Nanobody mutations at the surface of arabinose O-acetyltransferase

The target is arabinose O-acetyltransferase, with the sequence: MIKSEKAKMIAGELFNVYDPELVGERAIARQQVEAFNQLGETNPHKSQQIIKRLFGATGDKIEVHATFRCDYGYNLFVGEDFFANYDCVILDVAPIKIGKHCLLGPKVQIYSVNHPDDPQLRRNGAMGIGKSVNLGDDLWVGGGAIICPGVTLGNNVIVAAGSVVTKSFGDNVVVGGNPARVIREL

The starting binder is a nanobody, numbered sequentially along its chain: DVQLVESGGGLVQPGGSLRLSCAASGDIFRIRRMGWYRQAPGKQRELVATILDVDFTIYADSVKGRFTISRDNAKNTVYLQMNSLRPEDTAVYYCNALYNREEYSRGFYWGQGTLVTVSS

The two are predicted to dock like this:
């Protein structure tokens, strides 16, 4: 059975970024993101409703500050009491799951997409490959940090500001640096 | 589960109009958005129009100004009014629903499609 490019994208297989279905899906997300960012802080009830419709899942209490950007929205799942400060960018090509009571500082970037090492694949069809990101409960990600594709973080993890997280870490640690490593235990 | 039943396709002359309907049944409370996609012979499936709520409709550039998507919440039905039809609008039109499943997952449900042929 031939998989759609959307099915390949979600399954972490090589997929064509310019597939018309995927282009349309990103356009849906873009219009919601633009509406959210235009409202900003001046109409938080309406902007919160946009976020709840855009994300794949949220809890009842959610607070996302403009600006915010994502690729699809529906592959981003956040738990109860999620907070994201200004200018976060979450590229949810593959599923990104974030637990309960998580805080994202400003300019936090979370990526779930790579491109192949082979430049011909990047030129021909702009091929992508998804790698899911799984973040636990009680996370605090410092401003400017980057979480790379395929990363899993446990519960009660602090990511120091400006860190680049390229590998997974377990529960109850502070991680930092580029590439990030455990700084201390909690 | 969600079931989607399309109706309203058919043969129409260029410049004509058709109205497609998509009735949703089942666990409809989990539906986040509904929309229409189409697939012409030999082509990939593409977005036509999506409705999230009364204030948010999204259209492909190729159909803006000619097609209108609307929703009747009492009937759980989404409509696509297609005016000024052109031969390039010939395709199978699919209703689509984005549906939240339990445990941080989602489903995409498709109807079986309804054929629209625009021809002299």
């Amino acid at each position: 059975m031939i998989k759609s490019e959307k099915a390949k994208m979600i399954a972490g297989e090589l997929f064509n970024v310019y597939d018309p279905e995927l282009v349309g899906e990103r356009a849906i997300a873009r219009q919601q993101v633009e509406a959210f960012n235009q409202l900003g802080e001046t109409n938080p009830h309406k902007s919160q409703q946009i976020i709840k419709r855009l994300f794949g899942a949220t809890g009842d209490k959610i607070e996302v500050h403009a600006t915010f950007r994502c690729d699809y929205g529906y592959n981003l799942f956040v738990g109860e009491d999620f907070f994201a400060n200004y200018d976060c960018v979450i590229l949810d090509v593959a599923p990104i799951k974030i637990g309960k009571h998580c805080l994202l500082g400003p300019k936090v970037q979370i990526y779930s997409v790579n491109h192949p090492d082979d430049p011909q694949l990047r030129r021909n069809g702009a091929m992508g490959i998804g790698k899911s990101v799984n973040l636990g409960d009680d996370l605090w990600v410092g401003g400017g940090a980057i979480i790379c594709p395929g990363v899993t973080l446990g519960n009660n993890v602090i990511v120091a500001a400006g860190s680049v997280v390229t590998k997974s870490f377990g529960d109850n640690v502070v991680v930092g640096g580029n590439p990030a490593r455990v700084i201390r235990e909690l | 589960d969600v079931q989607l039943v399309e109706s309203g396709g058919g043969l129409v002359q260029p410049g004509g109009s058709l109205r497609l309907s998509c009735a949703a049944s089942g666990d409809i409370f989990r539906i986040r958005r509904m929309g229409w996609y189409r697939q012409a012979p030999g082509k990939q499936r593409e977005l036509v129009a999506t409705i999230l709520d009364v204030d948010f409709t999204i259209y492909a550039d190729s159909v803006k100004g000619r097609f209108t998507i609307s929703r009747d919440n009492a009937k759980n039905t989404v409509y696509l009014q297609m005016n000024s039809l052109r031969p390039e609008d010939t395709a199978v039109y699919y209703c689509n629903a984005l549906y939240n499943r339990e445990e941080y997952s989602r489903g995409f449900y498709w109807g079986q499609g309804t054929l629209v042929t625009v021809s002299s």

All structures and outcomes described here are computed predictions, not experimental measurements.

The first mutant changes asparagine 100 to arginine and arginine 106 to tyrosine in the binder's CDR3 loop. Asn100 grazes target Gly56, while Arg106 rests against target Tyr74 and hydrogen-bonds to its backbone. The pair is expected to raise affinity for the target. Arg100 makes only glancing contact, but Tyr106 lies against target Gly56, Tyr74 and Phe77 and hydrogen-bonds to the Gly56 backbone. A ring with a hydroxyl plausibly suits this aromatic patch, though neither mutation is tested alone. Both are carried forward as the running best.

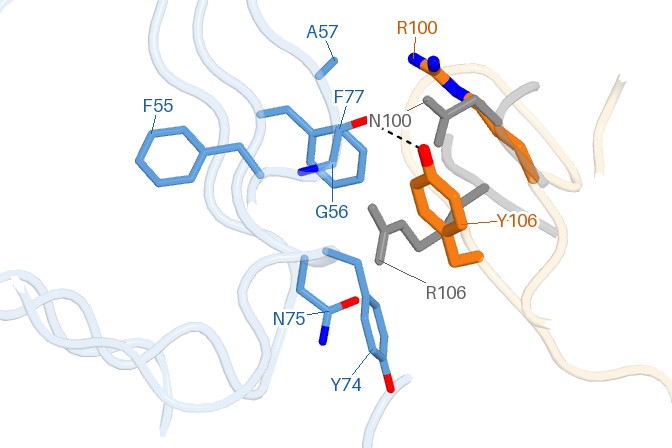
Arginine 106 to tyrosine and asparagine 100 to arginine near target Gly56, Tyr74 and Phe77, with old side chains gray, new ones orange and target residues blue. In every panel, a dashed line is a polar contact in that particular model; a bond that most other predictions lack is treated as absent in the text.

In CDR2, phenylalanine 56 to leucine replaces a ring that touches target Gln32, Ala35 and Ile50. This mutant shows far poorer predicted binding than the running best. Leu56 meets target Gln31 and Gln32 but loses Ala35 and Ile50, suggesting that it is too small to cover this nonpolar surface.

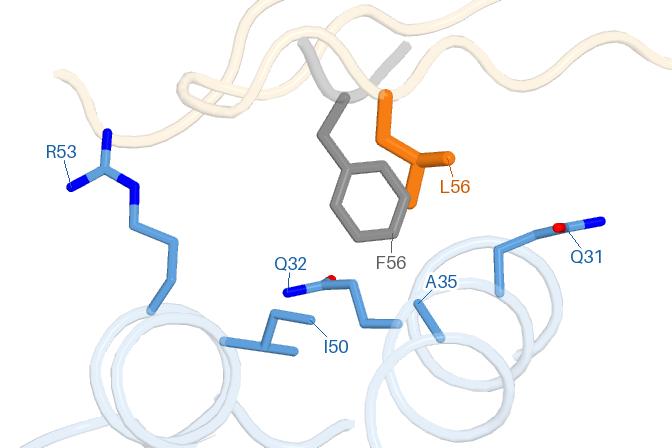
Phenylalanine 56 to leucine near target Gln31, Gln32, Ala35 and Ile50.

The next mutant combines arginine 33 to asparagine in CDR1 with leucine 52 to histidine and isoleucine 58 to valine in CDR2. Arg33 forms a salt bridge with target Glu25, Leu52 touches target Gln32, and Ile58 meets target Ile28 and Gln31. With these mutations, the binder is expected to bind much less tightly. No reliable binding geometry emerges, so the lost charge pair is only one possible cause.

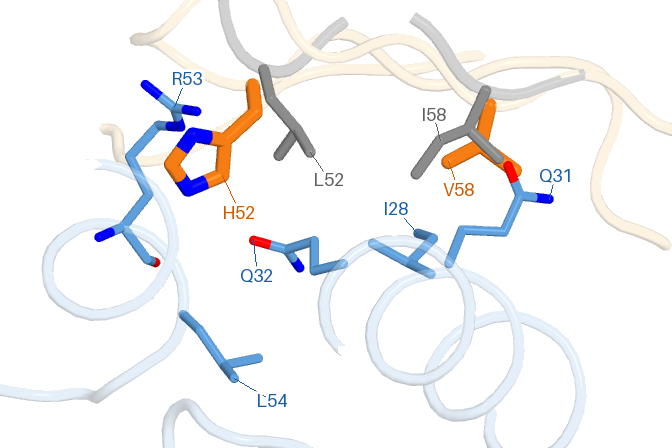
Isoleucine 58 to valine and leucine 52 to histidine, laid onto the earlier pose near target Ile28, Gln31 and Gln32.

Arginine 32 to tryptophan in CDR1 comes with leucine 98 to valine and arginine 100 to tyrosine in CDR3. Arg32 hydrogen-bonds to the target backbone at Lys52, Arg53, Phe55 and Gly56, Leu98 touches target Tyr74, and Arg100 skims the surface. The combination is expected to lower affinity sharply. The binder cannot be placed with confidence, perhaps because tryptophan cannot reproduce arginine's hydrogen bonds.

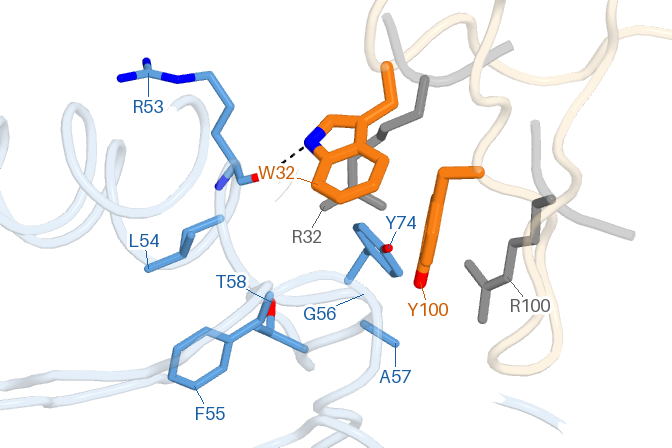
Arginine 32 to tryptophan and arginine 100 to tyrosine near target Arg53, Phe55 and Gly56.

Arginine 32 to glycine removes the same backbone-binding side chain, while tyrosine 59 to serine shortens a CDR2 residue that brushes target Gln31. The mutant shows poorer predicted binding. Neither new residue keeps a steady contact. The arginine seems the greater loss, although the two effects are not separated.

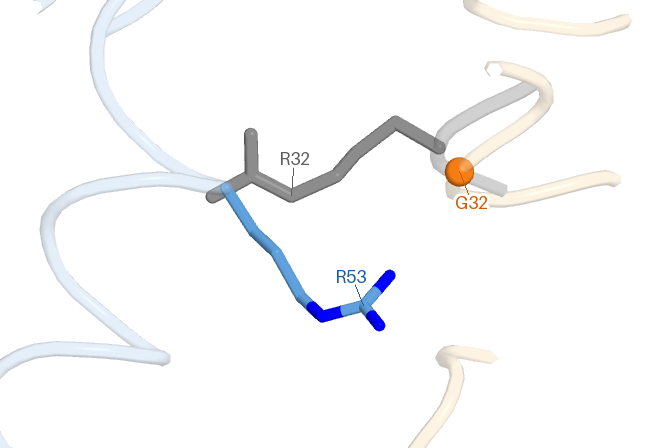
Arginine 32 to glycine near target Arg53, with the old binder laid onto the new pose.

Another mutant changes arginine 33 to methionine, leucine 52 to aspartate and aspartate 53 to tyrosine. Arg33 and Asp53 form salt bridges with target Glu25 and Arg53, respectively, and Leu52 lies against target Gln32. The binder is expected to bind far less tightly. Its placement is uncertain, but removing the charges that complement the target is a plausible cause.

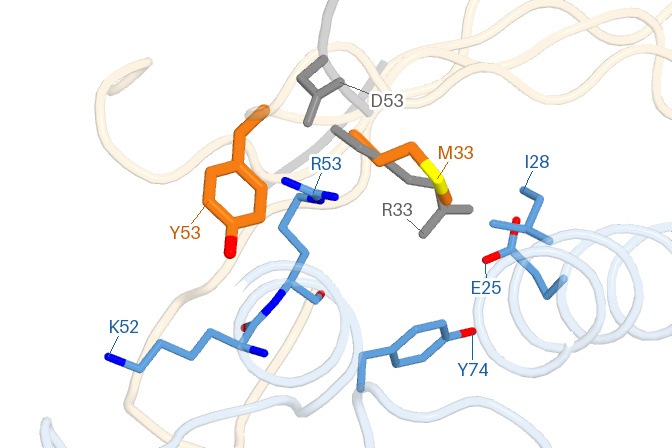
Arginine 33 to methionine and aspartate 53 to tyrosine, laid onto the earlier pose near target Glu25 and Arg53.

Tyrosine 59 to glutamate and arginine 100 to valine alter residues at the fringe of the interface, while tyrosine 106 to phenylalanine alters the one bonded to target Gly56. Together they are expected to lower affinity greatly. Glu59 and Val100 touch little or nothing, and Phe106 leaves target Gly56 and Phe77 to lie against Ile10, Tyr74 and Asn75. The tyrosine hydroxyl may help position the ring, though the other mutations could contribute.

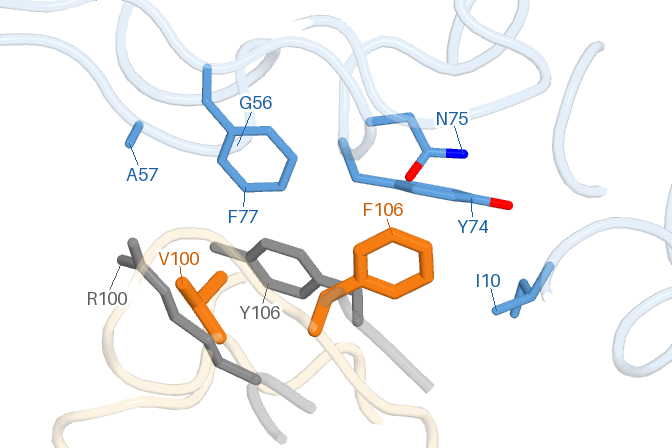
Tyrosine 106 to phenylalanine and arginine 100 to valine near target Ile10, Gly56, Tyr74 and Phe77.

Arginine 32 to asparagine and arginine 33 to isoleucine replace the CDR1 side chains that hold the target's backbone and its Glu25. This mutant shows much poorer predicted binding and has no dependable modelled position. The shorter, neutral replacements probably lack the reach and charge for those interactions.

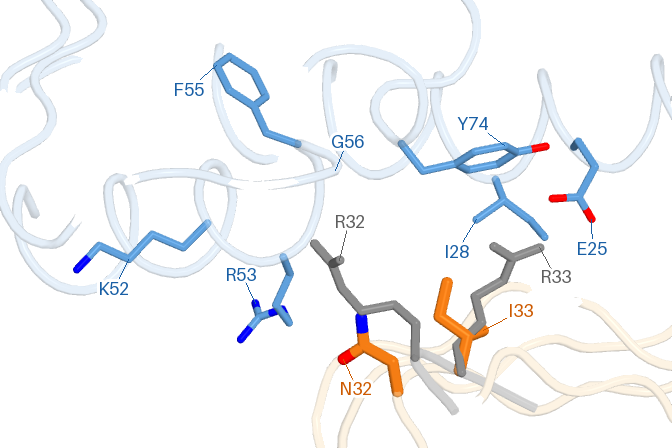
Arginine 32 to asparagine and arginine 33 to isoleucine, laid onto the earlier pose near target Glu25, Arg53 and Gly56.

Arginine 32 to glutamate is next combined with leucine 98 to aspartate and tyrosine 104 to leucine. Arg32 binds the target backbone, Leu98 touches target Tyr74, and Tyr104 in CDR3 covers target Phe77 and Lys97. The binder is expected to bind much less tightly. No trustworthy complex is available to show why, but glutamate should suit backbone carbonyls poorly, and burying aspartate against a ring is usually costly.

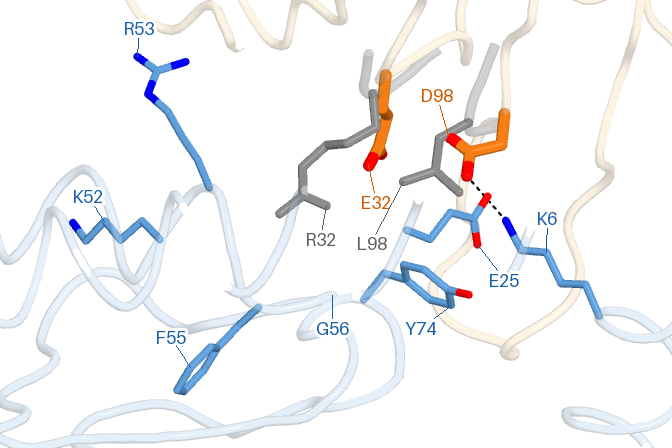
Arginine 32 to glutamate and leucine 98 to aspartate near target Arg53, Gly56 and Tyr74.

Leucine 52 to histidine, now made alone, changes a side chain resting on target Gln32. It is expected to lower affinity substantially. His52 only brushes target Ile28, Gln32 and Arg53, suggesting that a rigid, polar ring fits here less well than an aliphatic group.

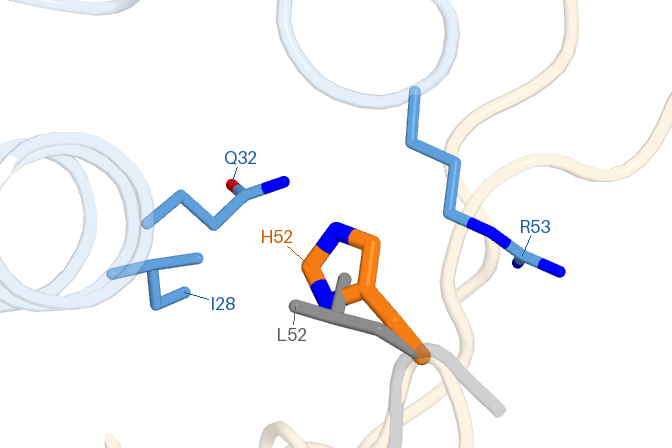
Leucine 52 to histidine near target Ile28, Gln32 and Arg53.

Leucine 98 to tyrosine enlarges a residue that touches target Tyr74. The mutant shows poorer predicted binding. Tyr98 finds no steady contact, binder Arg33 loses its salt bridge, and binder Tyr106 trades its hydrogen bond with target Gly56 for one with Asn75. The larger ring appears to unsettle its neighbours.

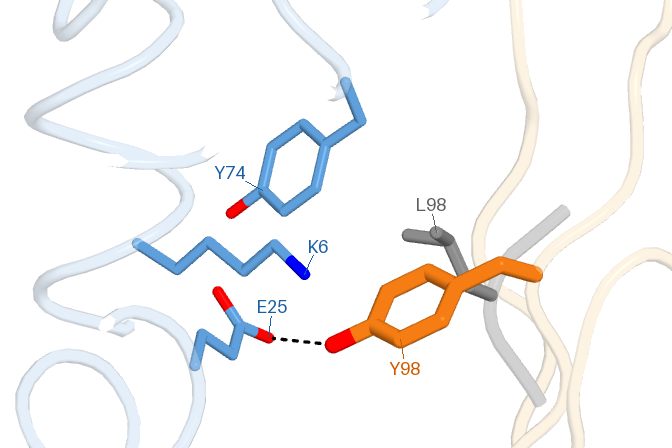
Leucine 98 to tyrosine near target Lys6, Glu25 and Tyr74.

Leucine 98 to tyrosine is then joined by phenylalanine 56 to valine and, in CDR3, phenylalanine 108 to leucine. On the target, Leu98 meets Tyr74, Phe56 covers Gln32, Ala35 and Ile50, and Phe108 touches Lys6 and Glu25. The binder is expected to bind far less tightly. Its orientation is unresolved, but the earlier single mutations make positions 56 and 98 likely contributors.

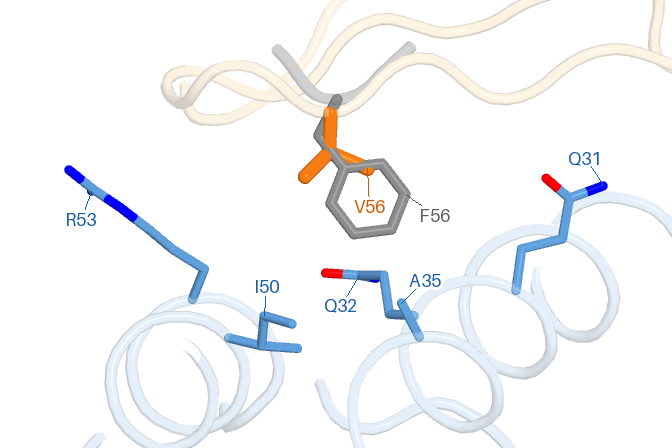
Phenylalanine 56 to valine near target Gln32, Ala35 and Ile50.

The next mutant changes leucine 52 to valine, isoleucine 58 to valine and glutamate 102 to serine. Leu52 touches target Gln32, Ile58 touches target Ile28 and Gln31, and Glu102 in CDR3 has no lasting partner. The set is expected to raise affinity. The valines keep those contacts and Ser102 remains free, while binder Asp53 and Phe56 gain packing against target Arg53 and Gln31, respectively. Smaller aliphatic groups may let CDR2 settle closer, though no single mutation can be credited. All three enter the running best.

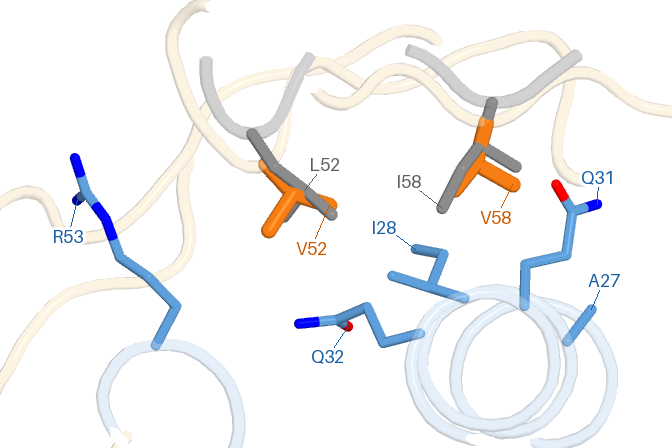
Isoleucine 58 to valine and leucine 52 to valine near target Ile28, Gln31 and Gln32.

Valine 52 to leucine and valine 58 to isoleucine restore the earlier residues beside target Ile28, Gln31 and Gln32, while tyrosine 104 to tryptophan enlarges the ring on target Phe77 and Lys97. This mutant shows poorer predicted binding than the new running best. All three positions keep their partners, so the contacts do not explain the decline.

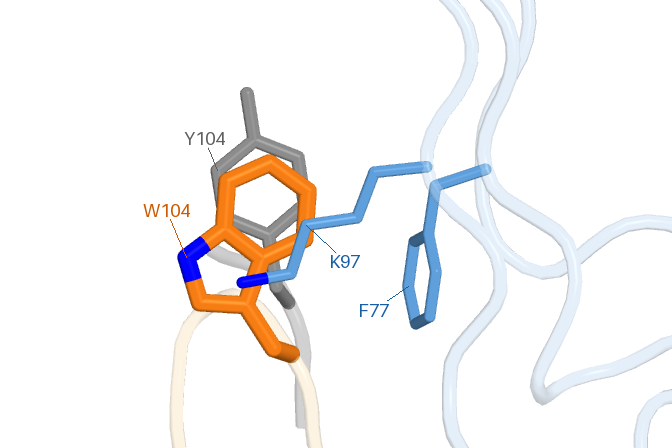
Tyrosine 104 to tryptophan near target Phe77 and Lys97.

Arginine 32 to tyrosine, arginine 33 to serine and tyrosine 104 to asparagine replace residues that engage, in turn, the target's backbone around Gly56, its Glu25 and Ile28, and its Phe77 and Lys97. The binder is expected to bind much less tightly. No convincing arrangement is found, possibly because separate anchoring points are disturbed at once.

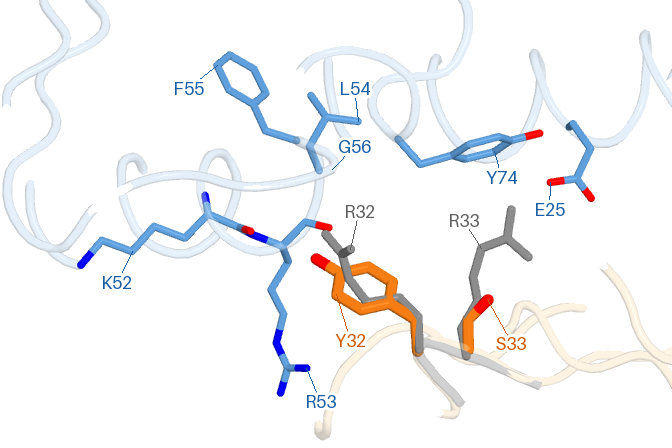
Arginine 32 to tyrosine and arginine 33 to serine, laid onto the earlier pose near target Glu25, Arg53 and Gly56.

Threonine 50 to tyrosine in CDR2 accompanies valine 58 to histidine and tyrosine 104 to leucine. On the target, Thr50 touches Ile28, Val58 touches Ile28 and Gln31, and Tyr104 covers Phe77 and Lys97. These mutations are expected to lower affinity steeply. The binder shifts, bringing Tyr50 against target Gly24, Glu25 and Ile28 and His58 against Gly24. Leu104 loses target Phe77, and binder Arg32 gives up part of its hydrogen bonding. Added bulk against the target helix may force the move.

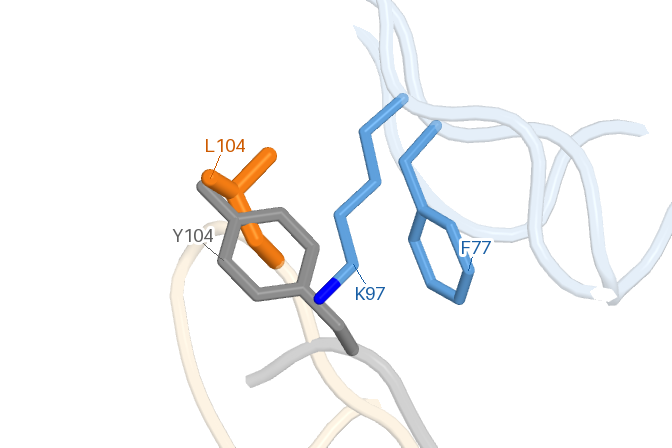
Tyrosine 104 to leucine near target Phe77 and Lys97.

Phenylalanine 108 to alanine removes the ring lying against target Lys6 and Glu25. The mutant shows better predicted binding. Ala108 merely grazes target Lys6 and Glu21, and binder Tyr37 loses its hydrogen bond to target Glu25, so the contacts offer no clear explanation. A bulky nonpolar ring may be ill suited to these charged surroundings. The mutation is kept.

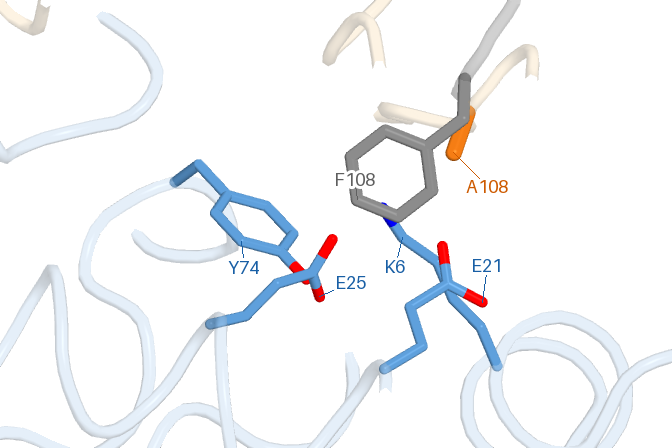
Phenylalanine 108 to alanine near target Lys6, Glu21 and Glu25.

The best design overall therefore carries Val52, Val58, Arg100, Ser102, Tyr106 and Ala108, and is predicted to bind far better than the starting nanobody.

Its sequence is: DVQLVESGGGLVQPGGSLRLSCAASGDIFRIRRMGWYRQAPGKQRELVATIVDVDFTVYADSVKGRFTISRDNAKNTVYLQMNSLRPEDTAVYYCNALYRRSEYSYGAYWGQGTLVTVSS

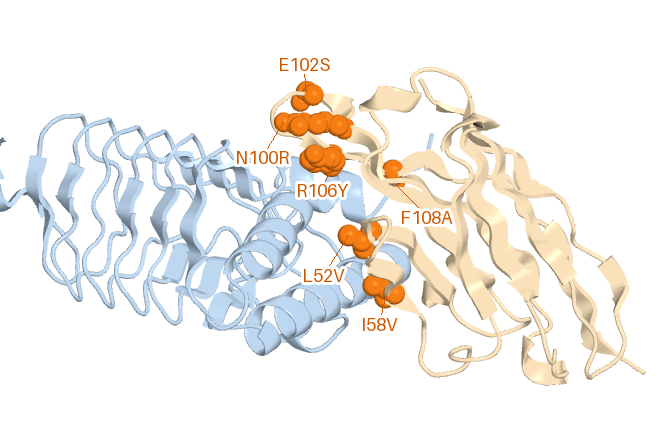
The final complex, with the target pale blue, the binder pale orange and side chains that differ from the start as orange spheres.

Against this target, the predictions favor a binder that engages with all three CDRs. In CDR1, they favor Arg32, which donates hydrogen bonds where a target helix runs into the Gly56 loop, and Arg33 beside target Ile28, although its salt bridge to Glu25 is absent from the final model. In CDR2, they favor a large hydrophobic ring at 56, aspartate at 53 opposite target Arg53, and compact side chains at 50, 52 and 58 along the target helix bearing Ile28 and Gln32. In CDR3, they favor leucine at 98 and tyrosines at 104 and 106 around target Tyr74 and Phe77, with a small residue at 108.

The clearest predicted changes to avoid, each isolated by a single mutation, are shrinking Phe56 to leucine and placing histidine at 52, tyrosine at 98 or phenylalanine at 108. The combined mutants also argue, less directly, against removing the CDR1 arginines, dropping the Tyr106 hydroxyl or crowding the target helix from positions 50 and 58.